User: My starting design is a 74-residue minibinder against bacterial glutamyl-tRNA amidotransferase.

Binder: SYAEDLADARKQIIELHAAARERMRQFLQENEPENGGLSPEELDRRHLPFAKQERKQFRQQARDVIAEFERKNP

Target: MALLDKIDADLKKAMLERDAVTRETLRMLKSELLTLDNPDEIAVLSRAVKSRRDSVQSYIEGGRQDLADKELAEIEVIERYLPKQLSEDEARAAIADIIEELGLSSKKELGRVMKEVRERYPGQIDGKLASTIAAELLG

Computed backbone of the complex, before any changes:
């Protein structure tokens, strides 16, 4: 509810400012949100970011920074609506705290750590980064 | 060679993905309400099915590229 209202307001602003990238990105998000009864808004935004980050990595590996830059610009728009993202250092500290709180010491317990990360930091830590940090700290 | 065929397949998949992404952006550009395009409600209704079709087409095209690579390099 409140997210769609903010997106609509920002769409009007983007149209007035002729900010094509913002306008187009927000229409993509709006259409995805409208297809769901009671959407998990953080999940929708996080998938949109993840999809674009996967494309960025592929484009960079293929020597196509120009294509990667287009995706990065859209990510920047989407991230305006996500909770504040943790830096790698912040993510490492957060995950270390979870491991200590739960008393975990084995890589066999990676799934428990990842579940807690998703519950405490929804949409705030890249999943691959989080799993890499957790595996490193549990070993 | 295997390495040349792999590089070719990866390049093809990148170009297919980029083309699909560009068609999704172009759909929004061509149908902007202020340009005499679709109403805002109609644009919202039509965009997601269009995007889903583009993603479905890309996934099939990528599978076809991978299948051809595997046929050449069993």
């Amino acid at each position: 509810m409140a997210l769609l209202d903010k997106i609509d307001a920002d769409l009007k602003k983007a149209m007035l400012e002729r900010d094509a990238v913002t306008r187009e990105t927000l229409r993509m998000l709006k259409s995805e949100l409208l297809t769901l009864d009671n959407p998990d808004e953080i999940a929708v935004l996080s998938r949109a970011v993840k999809s674009r980050r996967d494309s960025v990595q592929s484009y960079i590996e293929g020597g196509r920074q120009d294509l990667a830059d287009k995706e990065l610009a859209e990510i920047e728009v989407i991230e305006r609506y996500l909770p504040k993202q943790l830096s790698e250092d912040e993510a490492r500290a957060a995950i270390a705290d979870i491991i200590e709180e739960l008393g975990l010491s084995s890589k066999k317990e990676l799934g428990r750590v990842m579940k807690e990360v998703r519950e405490r930091y929804p949409g705030q830590i890249d999943g691959k980064l989080a799993s890499t940090i957790a595996a490193e700290l549990l070993g | 060679s295997y390495a040349e065929d792999l590089a070719d397949a990866r390049k093809q998949i990148i170009e297919l993905h980029a083309a699909a992404r560009e068609r999704m952006r172009q759909f929004l550009q061509e149908n902007e309400p202020e340009n005499g395009g679709l109403s805002p409600e109609e644009l919202d209704r039509r965009h997601l099915p269009f995007a889903k079709q583009e993603r479905k087409q890309f996934r099939q095209q990528a599978r076809d590229v991978i299948a051809e690579f595997e046929r050449k390099n069993p």

How does it sit?

Expert: All structures and outcomes here are computed, not measured. The binder's first helix runs from target Tyr59 past Glu71 and Glu74 to Met28. A loop passes target Arg23, and the second helix lies along target Arg27 to Thr35.

User: What does L48H do to the binder?

Expert: Leu48, in the second helix, rests against target Glu32 and Thr35. Histidine is predicted to be damaging. No reliable pose emerges, so contacts cannot explain why.

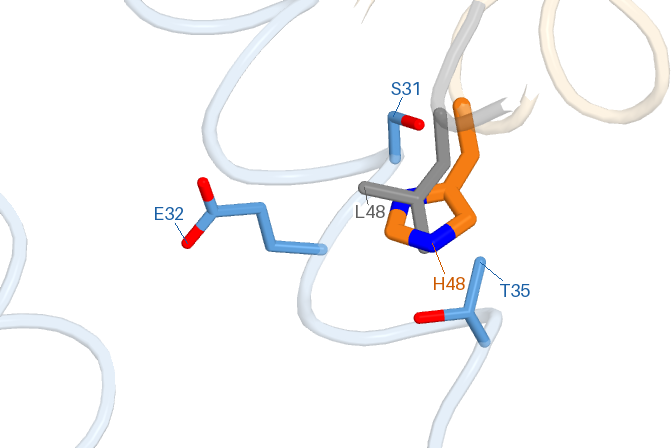
L48H beside target Ser31, Glu32 and Thr35, with the old side chain gray, the new one orange and target residues blue. Throughout, dashed lines are the polar contacts of just the one model drawn; the text goes by what most predictions agree on, which may be fewer bonds.

User: And E34Y?

Expert: Binder Glu34 touches target Met15 from the loop. The mutation is predicted to be tolerated. Tyrosine meets and hydrogen-bonds to target Arg18 instead, probably an even trade, and is not kept.

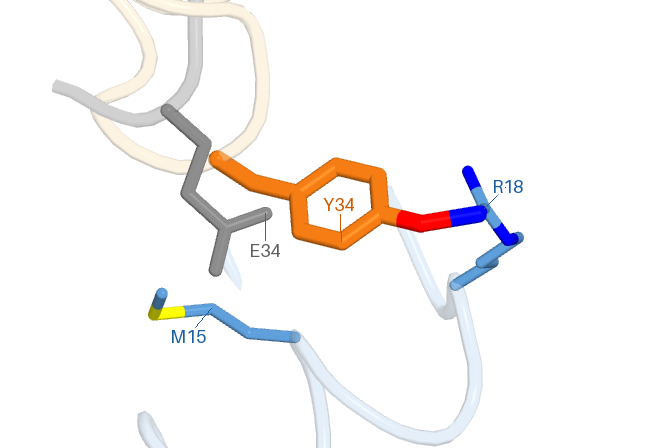
E34Y with target Met15 and Arg18.

User: What about L43F?

Expert: Leu43, in the binder's second helix, leans on target Arg27. Phenylalanine is predicted to be severely damaging. The mutant has no dependable pose; perhaps the ring is too bulky here.

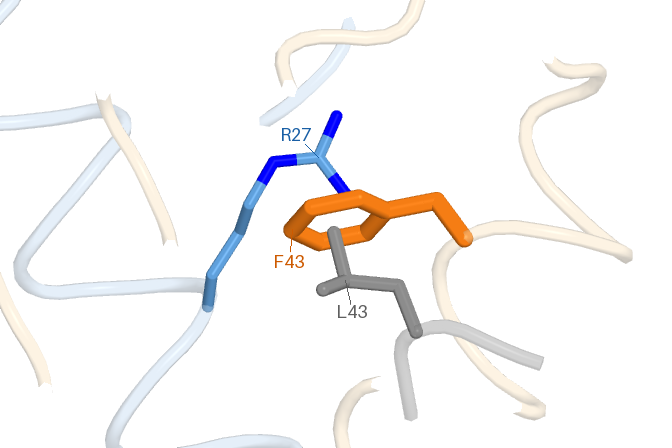
L43F beside target Arg27.

User: How does R25N fare?

Expert: Arg25, in the binder's first helix, forms salt bridges with target Glu71 and Glu74 while lying against the similarly charged Lys70. Asparagine is predicted to be tolerated, though it is not kept. It only grazes the target, but the pose shifts and binder Arg21 gains packing with target Met28 and Arg52, which may compensate.

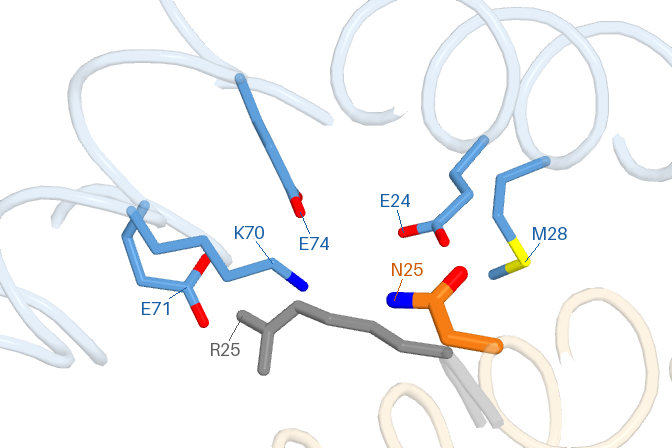
R25N among target Glu24, Met28, Lys70, Glu71 and Glu74.

User: What happens with L48R?

Expert: This replaces the leucine against target Glu32 and Thr35, and is predicted to be damaging. Arginine contacts target Ser31 and Leu34, while binder His47 loses its hydrogen bond to Ser31 and binder Leu28 leaves target Met28. Those losses may outweigh a new salt bridge from the loop.

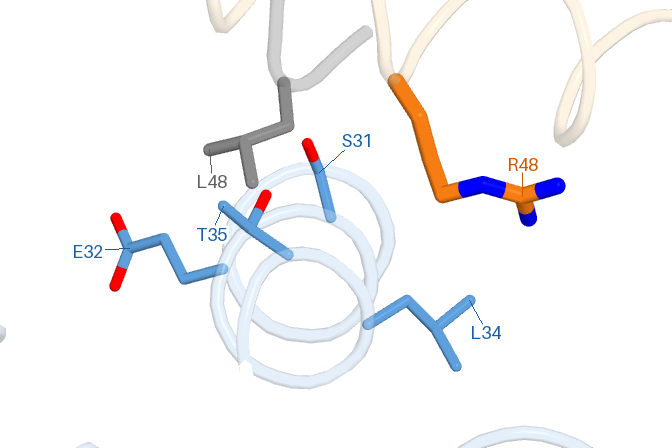
L48R with target Ser31, Glu32, Leu34 and Thr35.

User: And R21W?

Expert: Arg21, in the binder's first helix, pairs with target Glu71 and Glu74, close to the positive Arg52. Tryptophan is predicted to be damaging. It rests on target Met28 in a shifted pose, probably a poor exchange for two salt bridges.

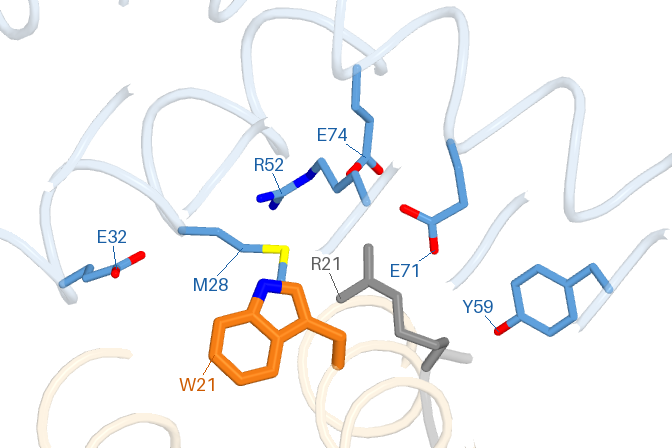
R21W amid target Met28, Arg52, Glu71 and Glu74.

User: What about R25K?

Expert: Binder Arg25 bridges to target Glu71 and Glu74, and lysine keeps its charge. The swap is predicted to be damaging, with no trustworthy pose. Since neutral asparagine is tolerated, lost salt bridges alone cannot explain this.

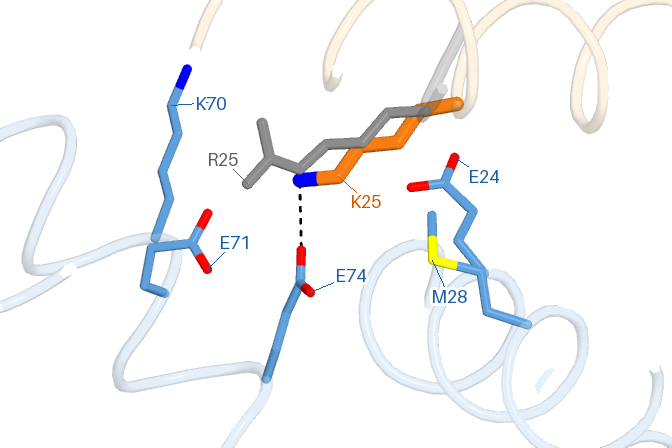
R25K near target Glu24, Met28, Lys70, Glu71 and Glu74.

User: What does D44R do?

Expert: Asp44, in the binder's second helix, touches target Leu34 and forms a salt bridge with Lys30. Reversing its charge is predicted to be strongly damaging. The placement becomes uncertain, possibly through repulsion from that lysine.

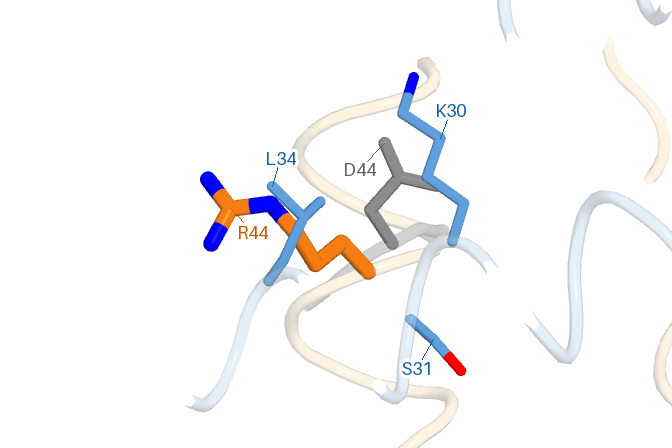
D44R laid onto the earlier design's pose, with target Lys30, Ser31 and Leu34.

User: And D44W?

Expert: The same aspartate, against target Lys30 and Leu34, becomes a large aromatic residue. This too is predicted to be severely damaging. No reliable pose is found; lost charge pairing and added bulk are plausible causes.

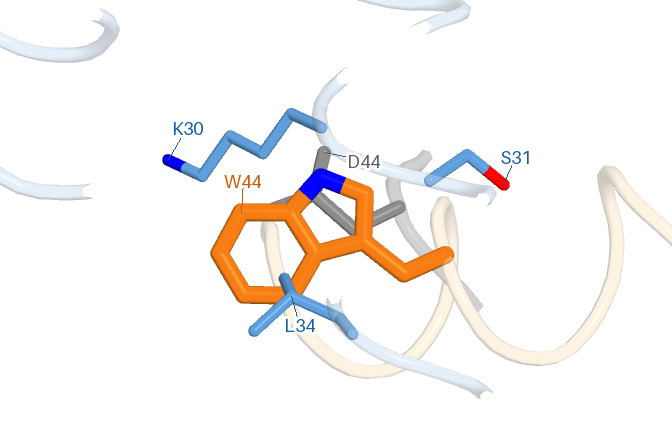
D44W beside target Lys30, Ser31 and Leu34.

User: How about R55F?

Expert: Arg55, in the binder's second helix, has no lasting target contact. Phenylalanine is predicted to be highly advantageous, making this the best design so far. The ring lies against target Glu32 and Thr35, probably covering their nonpolar carbons. The pose also shifts: the first helix loses contacts with target Tyr59 and Leu67, binder Ile14 reaches target Asp54, and binder Arg21 hydrogen-bonds to target Ser51. Similar shifts accompany R25N and R21W, so movement alone seems insufficient to explain the gain.

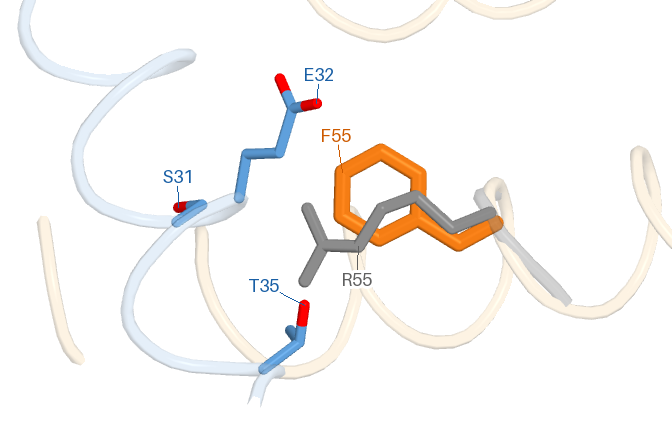
R55F with target Ser31, Glu32 and Thr35, the old binder laid onto the new pose.

User: With Phe55 in place, what does A18L do?

Expert: Ala18, in the binder's first helix, sits against target Tyr59. Leucine is predicted to be very damaging. It touches target Ser55 as well as Tyr59, but binder Arg21 loses its hydrogen bonds to target Ser51 and Ser55, and binder Glu22 its salt bridge to target Lys70. The extra bulk likely disturbs this polar network.

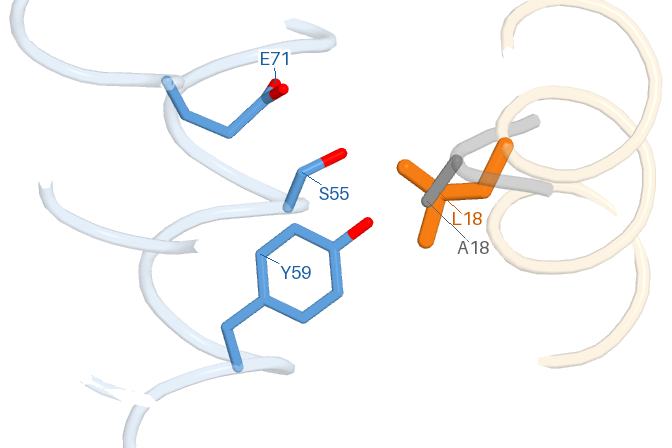
A18L with target Ser55, Tyr59 and Glu71.

User: And F55P?

Expert: Binder Phe55 covers target Glu32 and Thr35. Proline there is predicted to be strongly damaging. It makes no stable contact, and the first helix regains starting contacts with target Tyr59 and Leu67. Besides removing the aromatic packing, proline may distort the helix, since it cannot donate a backbone hydrogen bond.

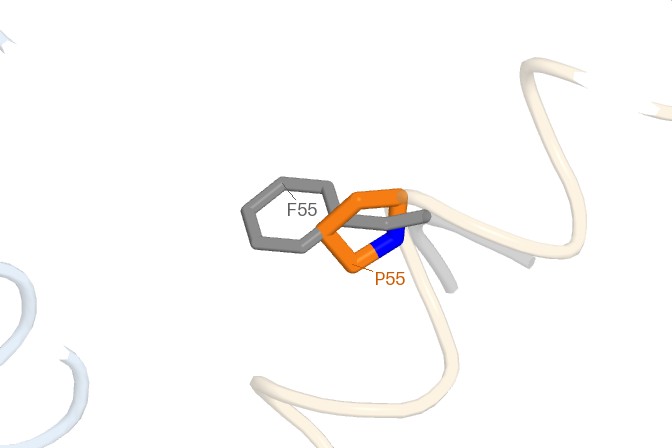
F55P, the old binder laid onto the new pose, with no target residue close enough to draw.

User: What about H47F?

Expert: His47, in the binder's second helix, touches target Met28 and hydrogen-bonds to Ser31. The mutation is predicted to be advantageous, so H47F/R55F becomes the best design so far. The new ring nestles against target Arg27, Met28 and Ser31, and binder Glu34 gains a salt bridge to target Arg23. Broader nonpolar packing apparently outweighs the lost hydrogen bond.

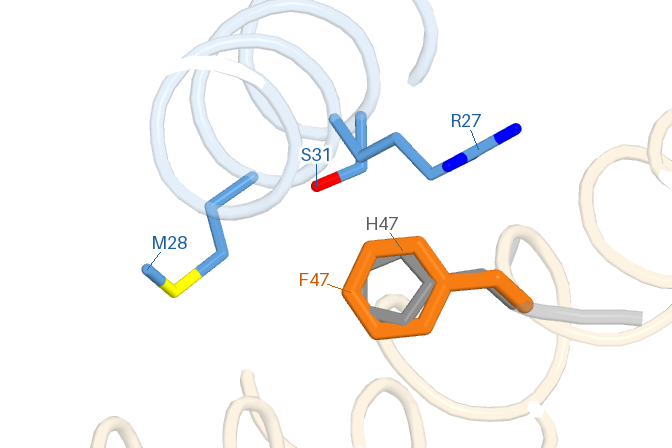
H47F against target Arg27, Met28 and Ser31.

User: How does L48H fare in this background?

Expert: Binder Leu48 now contacts target Ser31 and Leu34. Here histidine is predicted to be tolerated, though it is not carried forward. It keeps both contacts and hydrogen-bonds to Ser31, which binder Phe47 stops touching. The two phenylalanines may cushion a change that hurts the starting design.

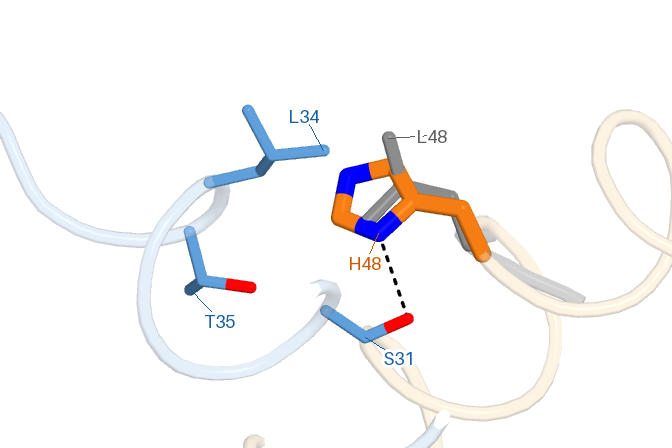
L48H with target Ser31, Leu34 and Thr35.

User: And the reversion F55R?

Expert: Binder Phe55 now rests on target Ser31, Glu32 and Thr35. Restoring arginine is predicted to be tolerated. It hydrogen-bonds to target Ser31 and the Met28 backbone, and touches target Glu32. Binder Phe47 may hold a pose in which the formerly idle arginine finds partners. With no clear gain, Phe55 stays.

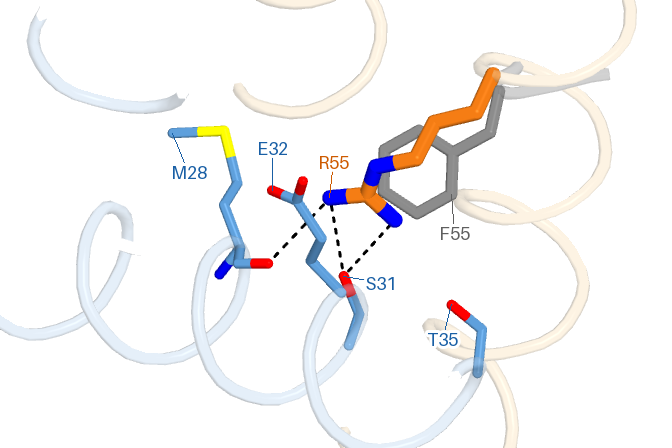
F55R beside target Met28, Ser31, Glu32 and Thr35.

User: What does E32D do?

Expert: The binder's own Glu32, in the loop, pairs with target Arg23 near the negative Glu24. Shortening it is predicted to be neutral, and glutamate stays. Aspartate keeps the same neighbors and salt bridge, suggesting that charge matters more than reach.

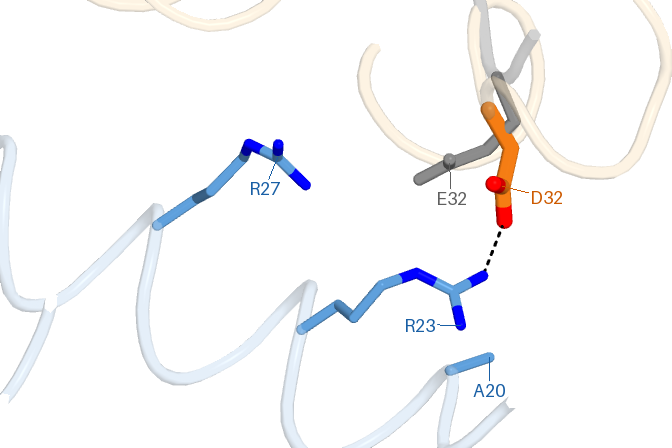
E32D with target Ala20, Arg23 and Arg27.

User: How about D44Y?

Expert: Binder Asp44 now forms a salt bridge with target Arg27. Tyrosine is predicted to be damaging. It contacts target Arg27, Lys30, Ser31 and Leu34, with a backbone hydrogen bond to Ser31, but the pose shifts and binder Arg21 loses its bond to target Ser51. A small acid seems better suited to this basic patch.

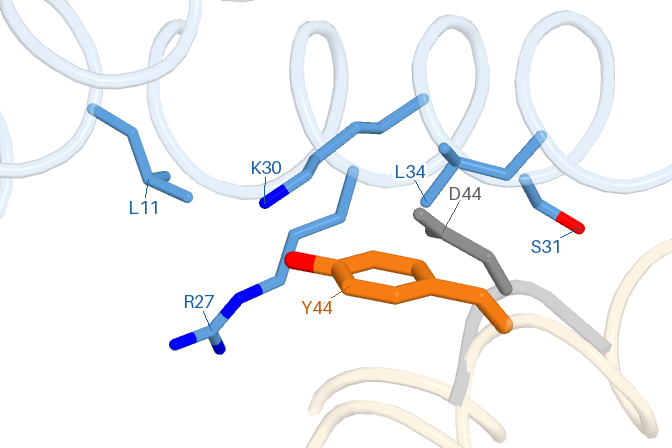
D44Y with target Arg27, Lys30, Ser31 and Leu34, the old binder laid onto the new pose.

User: And E70L?

Expert: Glu70, late in the binder's second helix, has no persistent target contact. Leucine is predicted to be tolerated and is not kept. It makes no contact either, which likely explains the indifference.

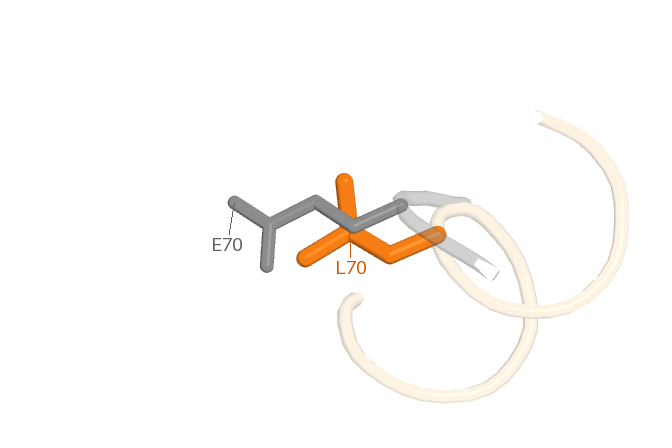
E70L, with no target residue near enough to show.

User: What happens with R21E?

Expert: Binder Arg21 hydrogen-bonds to target Ser51 and Ser55, lies against Arg52 and pairs with Glu71. Glutamate is predicted to be severely damaging. No convincing pose remains, plausibly because the shorter, negative side chain breaks that network and repels target Glu71.

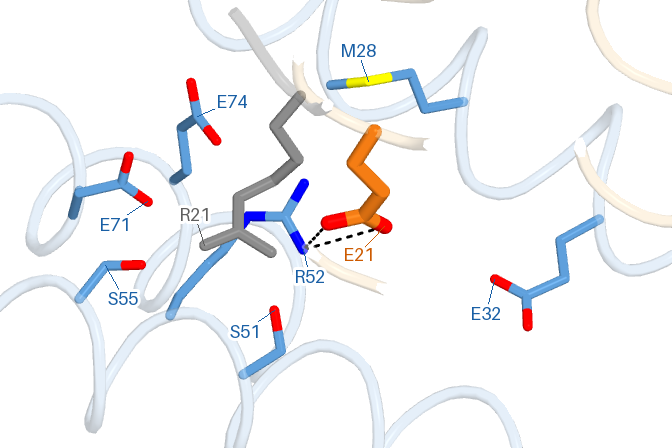
R21E among target Ser51, Arg52, Ser55, Glu71 and Glu74.

User: Which design is best overall?

Expert: H47F/R55F, which is predicted to be far better than the start and has a confidently modelled interface.

Its sequence: SYAEDLADARKQIIELHAAARERMRQFLQENEPENGGLSPEELDRRFLPFAKQEFKQFRQQARDVIAEFERKNP

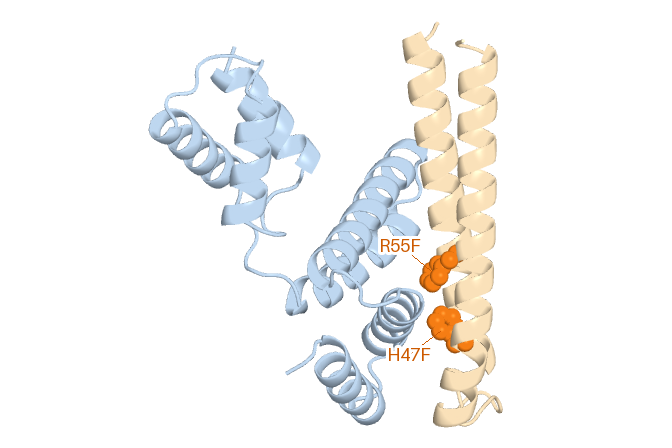
The final complex, target pale blue and binder pale orange, with the H47F/R55F side chains as orange spheres.

User: What does this target want from a binder?

Expert: The predictions favor phenylalanines at binder positions 47 and 55, against the target helix spanning Arg27 to Thr35, although arginine serves about equally at 55 once Phe47 is present. They also favor matched charges: binder Arg21 facing target Glu71 and the nearby serines, binder Asp44 beside target Arg27 or Lys30, and an acidic loop near target Arg23. On the binder, position 18 is best left small, with leucines at 43 and 48.

They disfavor charge reversal or large rings at 21 and 44, leucine at 18, phenylalanine at 43, lysine at 25, arginine at 48 and proline at 55. Positions 32, 34 and 70 accept the changes tried, while 48 and 55 show that a mutation's predicted effect can depend on the rest of the interface.